# Editing a minibinder against an oyster SCP domain protein

Target, an SCP domain-containing protein from Ostreidae: MNTNLCPFPVLFFLQVLTLCSGNYVQEHNAIRSMVDPPAANMKKLMYSRELESIAQQHASGCSFNHNDHRSRQSHVFSSVGENIFYGRKGDNITDAIEYWREQGDYYNIRTNECQLFKFCEYYTQVTWADSNYVGCGKSDCGENSFIVCNYASSITLNQRPYIPSRL

Starting binder, 81 residues: MRSRVANAPDENGQNFYRRIRRLADALRDSPSPAAREIARYLERELDEIDALDAEGPTSVDDLQQRAMGAYSYAAFQLSQL

A model of the two together, with the target as the first chain:
Amino acid sequence: MNTNLCPFPVLFFLQVLTLCSGNYVQEHNAIRSMVDPPAANMKKLMYSRELESIAQQHASGCSFNHNDHRSRQSHVFSSVGENIFYGRKGDNITDAIEYWREQGDYYNIRTNECQLFKFCEYYTQVTWADSNYVGCGKSDCGENSFIVCNYASSITLNQRPYIPSRL
Amino acid sequence: MRSRVANAPDENGQNFYRRIRRLADALRDSPSPAAREIARYLERELDEIDALDAEGPTSVDDLQQRAMGAYSYAAFQLSQL
Repeated sequence: MNTNLCPFPVLFFLQVLTLCSGNYVQEHNAIRSMVDPPAANMKKLMYSRELESIAQQHASGCSFNHNDHRSRQSHVFSSVGENIFYGRKGDNITDAIEYWREQGDYYNIRTNECQLFKFCEYYTQVTWADSNYVGCGKSDCGENSFIVCNYASSITLNQRPYIPSRL
Repeated sequence: MRSRVANAPDENGQNFYRRIRRLADALRDSPSPAAREIARYLERELDEIDALDAEGPTSVDDLQQRAMGAYSYAAFQLSQL
């Protein structure tokens, strides 16, 4: 019963299993709902079993590389985005999401620019307004962990992730 | 030989092939051996991307996605230094 997503033994409420199974979806949506500046068009992400399977299979390969075949592996989605995280043993999907969110510290939505020599595209994928689905996987890879999230749809380079509300 | 990937649009600095080249150039002569190793990794990835580009079948979009992957790995390795 000890899964990476749900370490908990307490059976007190109807929603414990729902929270455990959907934690990374809820974590994404919390970030998406609180972007600064606020978004006018942010869609709520939903869980996809197919994307989770693609992500978990890729994570199990322990390659610490992007899956170049991810869109072709989907029978449902034509454009599949991907965030990856190479962590220490014991890191979980929550840690990966926080790392990706922190890339927003280097990103300026007004100019759609990332600071020189930084990488912001995992943040723009997390906050990609037109994405509707996400699925994530994790594997222990020796002394490290490899965490993968796949998204429908992928980011489009040279476009802002969302439309800021008028500020 | 003219490169499709190097000449792809670079609006807002998002041509990752060019970003790799700029980063590798910045790290090549670093006093840090770890940073120089990252530069060598990026140079190898540029060579592989160039080979795929020259072969033809791989789309420019796929070449840019591979470049983005290499850049993201390098950025991660830098964050560990």

The site centers on a target loop bearing Phe117, Lys118 and Phe119, with helical Glu121 and Tyr122 and strand residue Tyr86 nearby. The binder faces it with its first and third helices and a loop.

All structures and binding effects here are calculated, and only experiments could confirm them. Each variant edits the binder and is compared with the template, the best design so far.

## Tyr71Lys

Problem: Tyr71, in the binder's third helix, lies against target Phe117, Lys118 and Phe119, hydrogen-bonding to the backbone of the first two. What does lysine do here?

Solution: Predicted affinity decreases sharply, and no reliable binding pose emerges. Lysine probably cannot reproduce the ring's packing, and it brings positive charge near target Lys118.

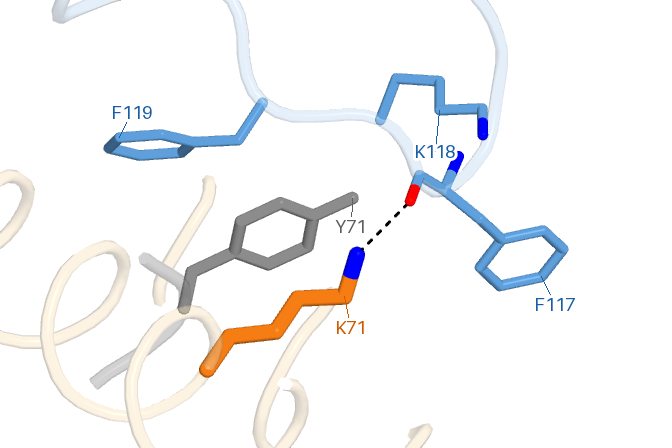
Tyr71Lys, with the old side chain gray, the new one orange, and target Phe117, Lys118 and Phe119 blue. Throughout, dashed lines are the polar contacts of just the one model drawn; a bond that most other predictions lack is treated as absent in the text.

## Arg22Lys

Problem: Arg22, in the binder's first helix, only grazes target Phe117. How does lysine compare?

Solution: Predicted binding is essentially unchanged, and the template stays. Lysine brushes target Leu116 and Phe117, suggesting that either positive side chain suits this peripheral position.

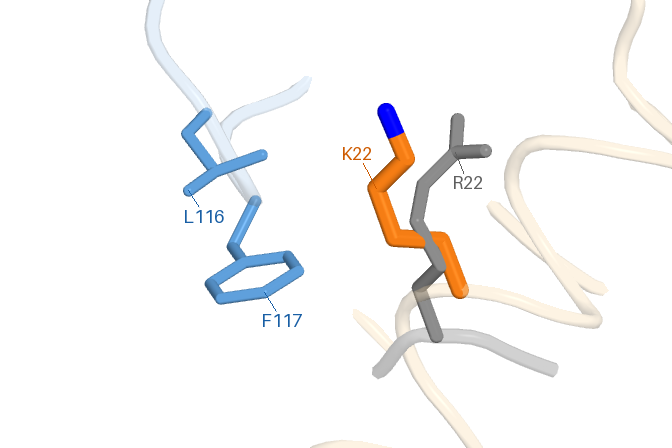
Arg22Lys beside target Leu116 and Phe117.

## Phe16Met

Problem: The binder's first-helix Phe16 rests against target Phe119, Glu121 and Leu157. What happens with methionine?

Solution: The variant scores level with the template and is not kept. Methionine retains only the contact with target Phe119, where its long, flexible, nonpolar chain apparently suffices.

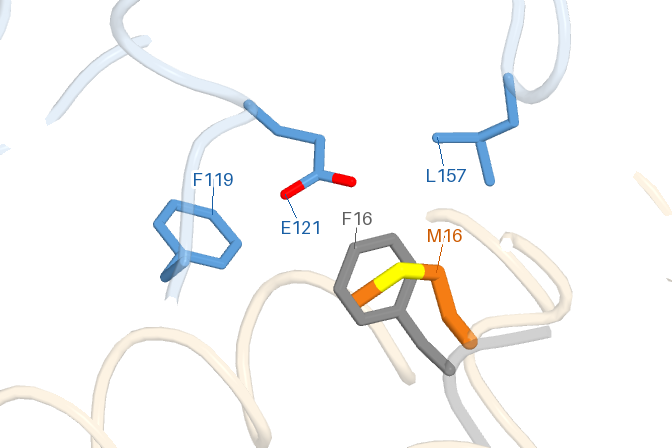
Phe16Met with target Phe119, Glu121 and Leu157.

## Ser72Ile

Problem: The binder's third-helix Ser72 touches target Phe119 and hydrogen-bonds to Tyr122. How does isoleucine fare?

Solution: The edit is predicted to weaken binding. Isoleucine touches both rings but lacks the hydrogen bond, and the binder shifts, exchanging contacts at target Asn112 and Asn158 for others. The added bulk may force this move.

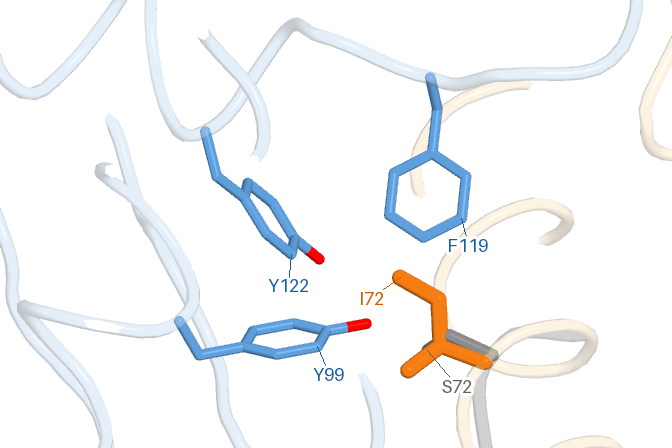
Ser72Ile near target Tyr99, Phe119 and Tyr122, with the old binder superimposed on the new pose.

## Ala75Val

Problem: Ala75, in the binder's third helix, just reaches target Phe119. What does valine change?

Solution: Predicted affinity increases, and this variant becomes the template. Valine nestles against target Lys118 and Phe119, its extra methyl groups probably filling space that alanine leaves empty.

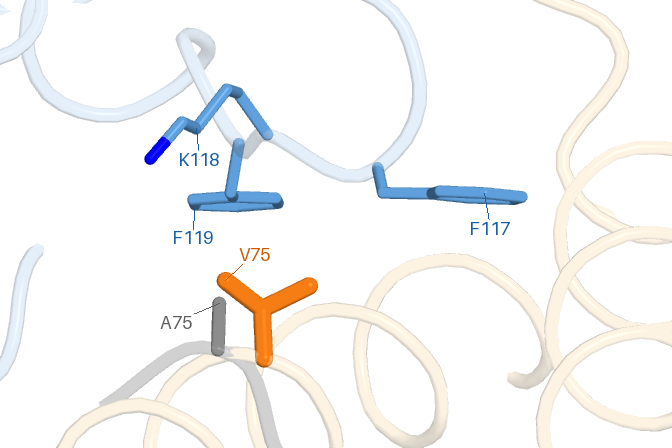
Ala75Val beside target Phe117, Lys118 and Phe119.

## Asn12Thr+Leu23Lys

Problem: Binder loop residue Asn12 contacts target Asn112, while first-helix Leu23 meets target Phe117. What follows from threonine and lysine, respectively?

Solution: The pair is computed to be highly unfavorable, leaving no dependable pose. Placing a charge against target Phe117 is a plausible cause, but neither edit is tested alone.

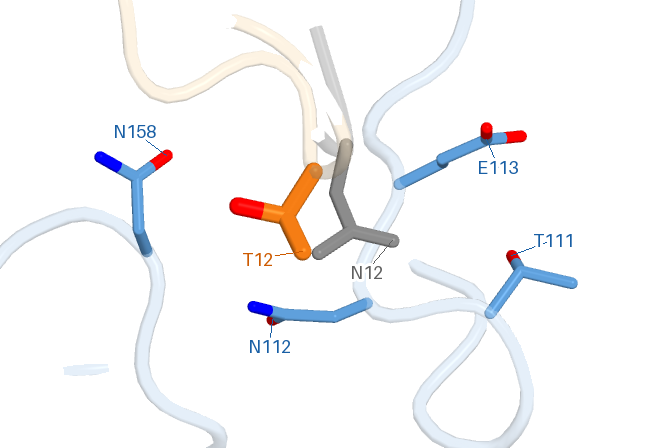
Asn12Thr near target Asn112 and Asn158, with the variant overlaid on the earlier pose.

## Phe76Val

Problem: The binder's third-helix Phe76 leans on target Tyr86. How does valine compare?

Solution: This variant is a poorer predicted binder. Valine loses target Tyr86 and only skims Tyr99, so it seems too short to reach across this aromatic surface.

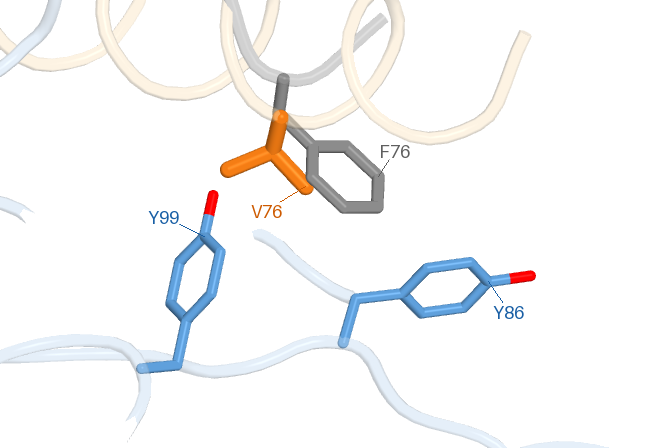
Phe76Val with target Tyr86 and Tyr99.

## Ser79Asp

Problem: Ser79, late in the binder's third helix, has no consistent target partner. What does aspartate do?

Solution: Predicted affinity holds steady, and the template stays. Aspartate forms a salt bridge with target Lys118, while binder Asn12 loses target Asn112. That loss, or the cost of drawing charges out of water, may offset the bridge.

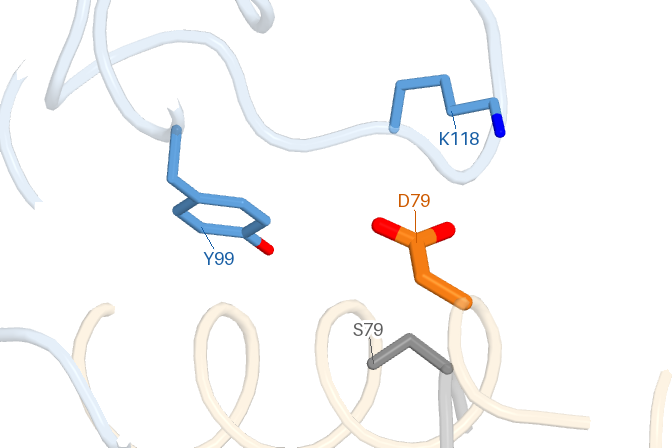
Ser79Asp beside target Tyr99 and Lys118.

## Phe16Asn

Problem: Binder Phe16 covers target Phe119, Glu121 and Leu157. What happens with asparagine?

Solution: The variant scores far below the template. Asparagine touches only target Phe119, the pose moves, and binder Arg19 loses its salt bridge to target Glu121, although other contacts form. Since methionine is tolerated, asparagine is probably too short and polar.

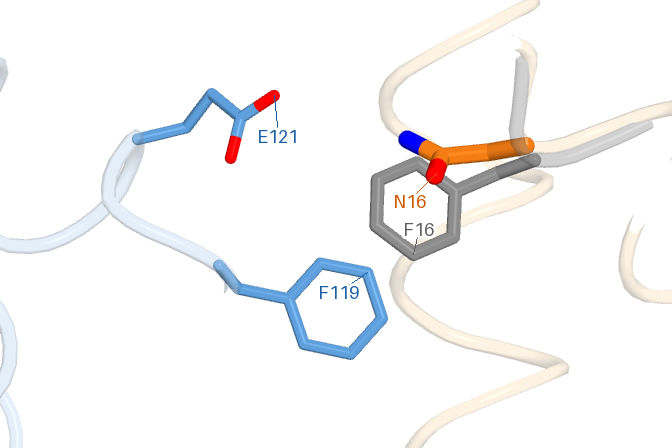
Phe16Asn near target Phe119 and Glu121, with the old binder superimposed on the new pose.

## Arg22Leu+Phe76Met

Problem: Binder Arg22 grazes target Leu116 and Phe117, and binder Phe76 meets target Tyr86. How do leucine and methionine, respectively, fare?

Solution: The pair is computed to be roughly neutral and is not kept. Leucine brushes target Phe117, while methionine spreads across Phe85, Tyr86 and Tyr99. Methionine may supply the reach valine lacks, though the two edits could mask each other.

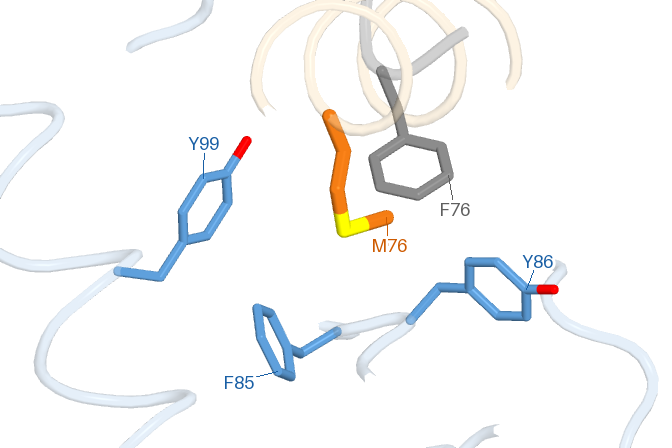
Phe76Met with target Phe85, Tyr86 and Tyr99.

## Met68Phe+Ser79Asp

Problem: In the binder's third helix, Met68 contacts target Phe119 and Glu121, while Ser79 has no steady partner. What do phenylalanine and aspartate do together?

Solution: They are predicted to strengthen binding, and both enter the template. Phenylalanine keeps methionine's partners and adds target His66 and Tyr122. Aspartate pairs with target Lys118 and hydrogen-bonds to Tyr99. Elsewhere, binder Tyr73 gains target Tyr86, while some binder loop contacts disappear. Because Ser79Asp alone is neutral, the new aromatic packing likely drives the gain, possibly with help from aspartate.

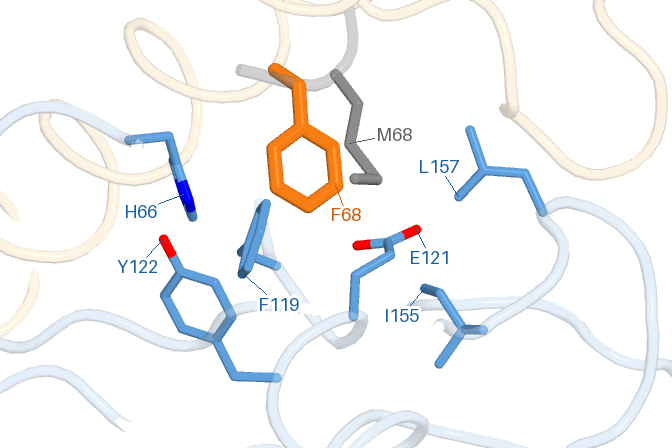
Met68Phe among target His66, Phe119, Glu121 and Tyr122.

## Ser72Leu

Problem: Binder Ser72 now sits against target Phe119 and Tyr122, hydrogen-bonding to the latter. What does leucine change?

Solution: Predicted affinity decreases steeply, and the binder cannot be placed with confidence. As with isoleucine, a larger side chain without a hydroxyl probably fits this tight spot badly.

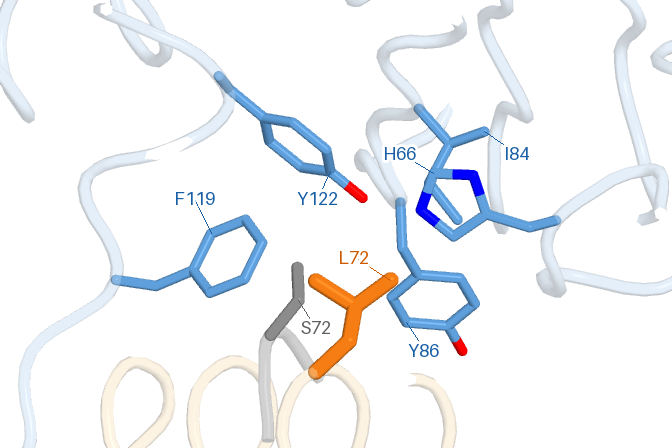
Ser72Leu with target Tyr86, Phe119 and Tyr122.

## Ile20Met

Problem: Ile20, in the binder's first helix, makes no lasting target contact. How does methionine compare?

Solution: The variant scores above the template and replaces it. Methionine has no steady target partner either, so contacts do not explain the gain. Packing within the binder might change.

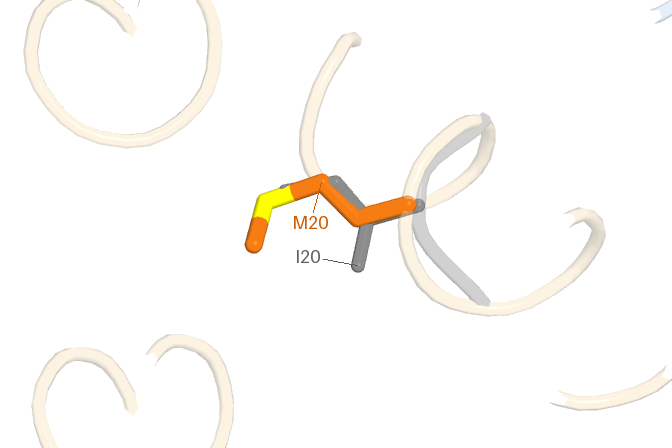
Ile20Met, with no target residue close enough to draw.

## Phe16Val

Problem: Binder Phe16 still lies against target Phe119, Glu121 and Leu157. What happens with valine?

Solution: The result is a much poorer predicted binder. Valine merely grazes target Glu121, and binder Glu11 loses its hydrogen bond to target Asn158. This position seems to need length as well as nonpolar character.

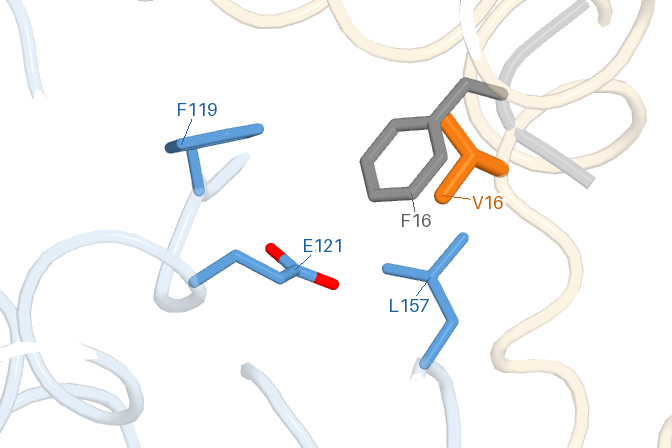
Phe16Val beside target Phe119, Glu121 and Leu157.

## Ser72Gln+Tyr73Glu

Problem: Binder Ser72 touches target Phe119 and hydrogen-bonds to Tyr122, and its helix neighbor Tyr73 rests on target Tyr86. What follows from glutamine and glutamate, respectively?

Solution: The pair is predicted to weaken binding greatly. Glutamine touches target Phe119 and Tyr122 without the hydrogen bond, glutamate finds no stable partner, and binder Phe76 loses contacts with target Phe85 and Tyr99. Crowding, lost ring packing or both could be responsible.

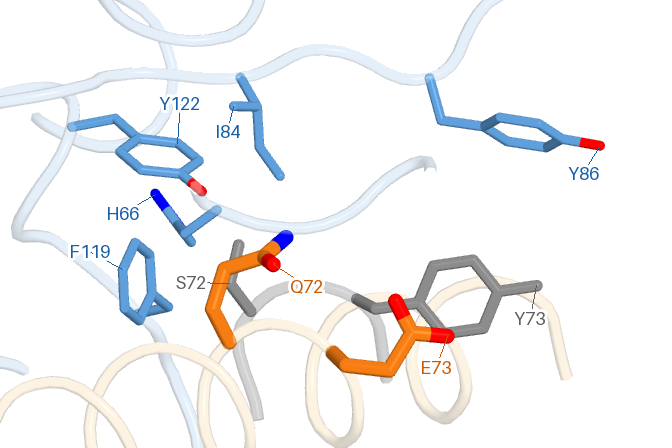
Ser72Gln+Tyr73Glu near target Tyr86, Phe119 and Tyr122.

## Phe16Trp+Tyr73Arg

Problem: Binder Phe16 meets target Phe119, Glu121 and Leu157, while binder Tyr73 meets target Tyr86. How do tryptophan and arginine, respectively, fare?

Solution: This variant scores far below the template and yields no trustworthy pose. Tryptophan may be too bulky, or arginine a poor substitute for a ring, but their effects cannot be separated.

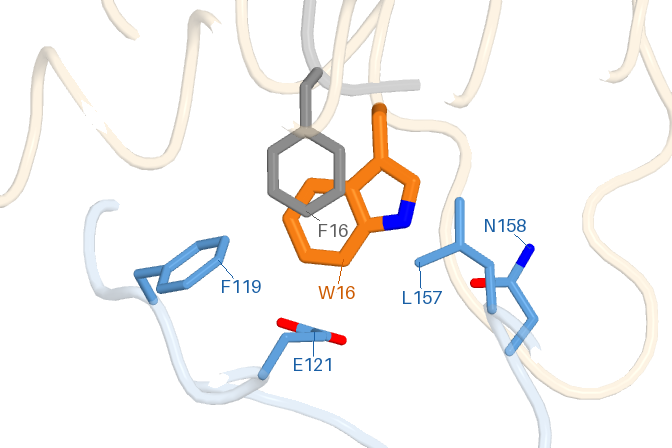
Phe16Trp with target Phe119, Glu121, Leu157 and Asn158.

## Asp79Pro

Problem: Binder Asp79 hydrogen-bonds to target Tyr99 and forms a salt bridge with Lys118. What does proline do?

Solution: The edit is computed to be unfavorable. Both interactions vanish, and binder Ser72 loses its packing against target Tyr122. Since serine earlier matches aspartate without such contacts, proline's tendency to distort helices may contribute.

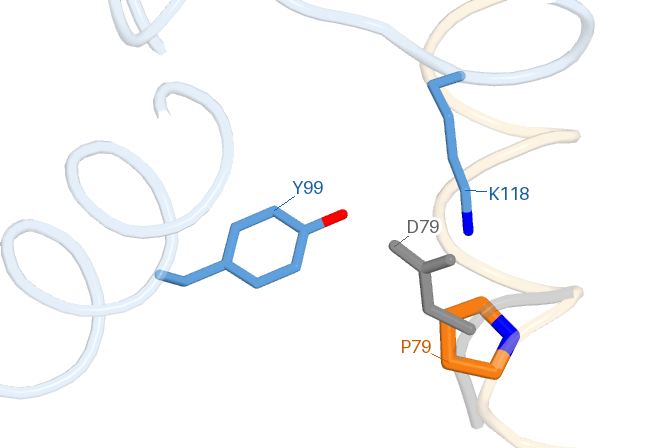
Asp79Pro beside target Tyr99 and Lys118.

## The resulting design

The best design carries Ile20Met+Met68Phe+Ala75Val+Ser79Asp. It scores far above the starting binder, and its interface is predicted with confidence.

Final sequence: MRSRVANAPDENGQNFYRRMRRLADALRDSPSPAAREIARYLERELDEIDALDAEGPTSVDDLQQRAFGAYSYAVFQLDQL

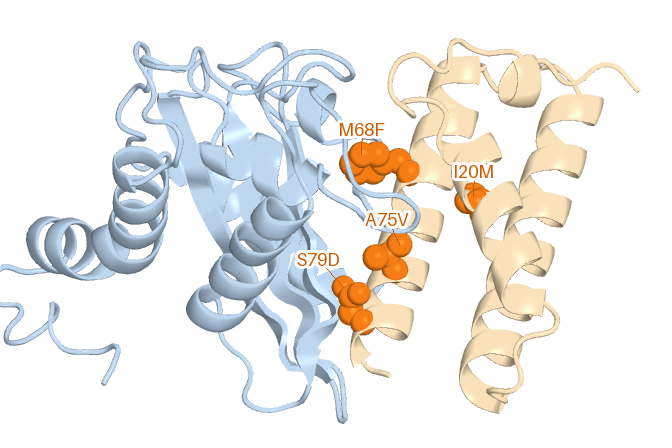
The final complex, with the target pale blue, the binder pale orange and side chains that differ from the start as orange spheres.

## What this target wants

The predictions favor surrounding target Phe119 with closely fitted binder side chains: phenylalanine or methionine at 16, phenylalanine at 68, tyrosine at 71 and valine at 75. Among them, small Ser72 supplies a hydrogen bond to target Tyr122.

Around this core, binder Tyr73 and Phe76 cover the aromatic patch at target Tyr86, and binder Leu23 and Ala26 meet target Phe117. Binder Arg19 and Asp79 pair with target Glu121 and Lys118, respectively, although adding the latter bridge alone brings no predicted gain. Methionine is favored at binder position 20 without steady target contact, and position 22 appears tolerant.

The predictions disfavor short side chains at binder positions 16 and 76, lysine at 71, added bulk at 72 and proline at 79. Charges at 23 or 73 and tryptophan at 16 are also suspect, though that evidence comes only from paired edits.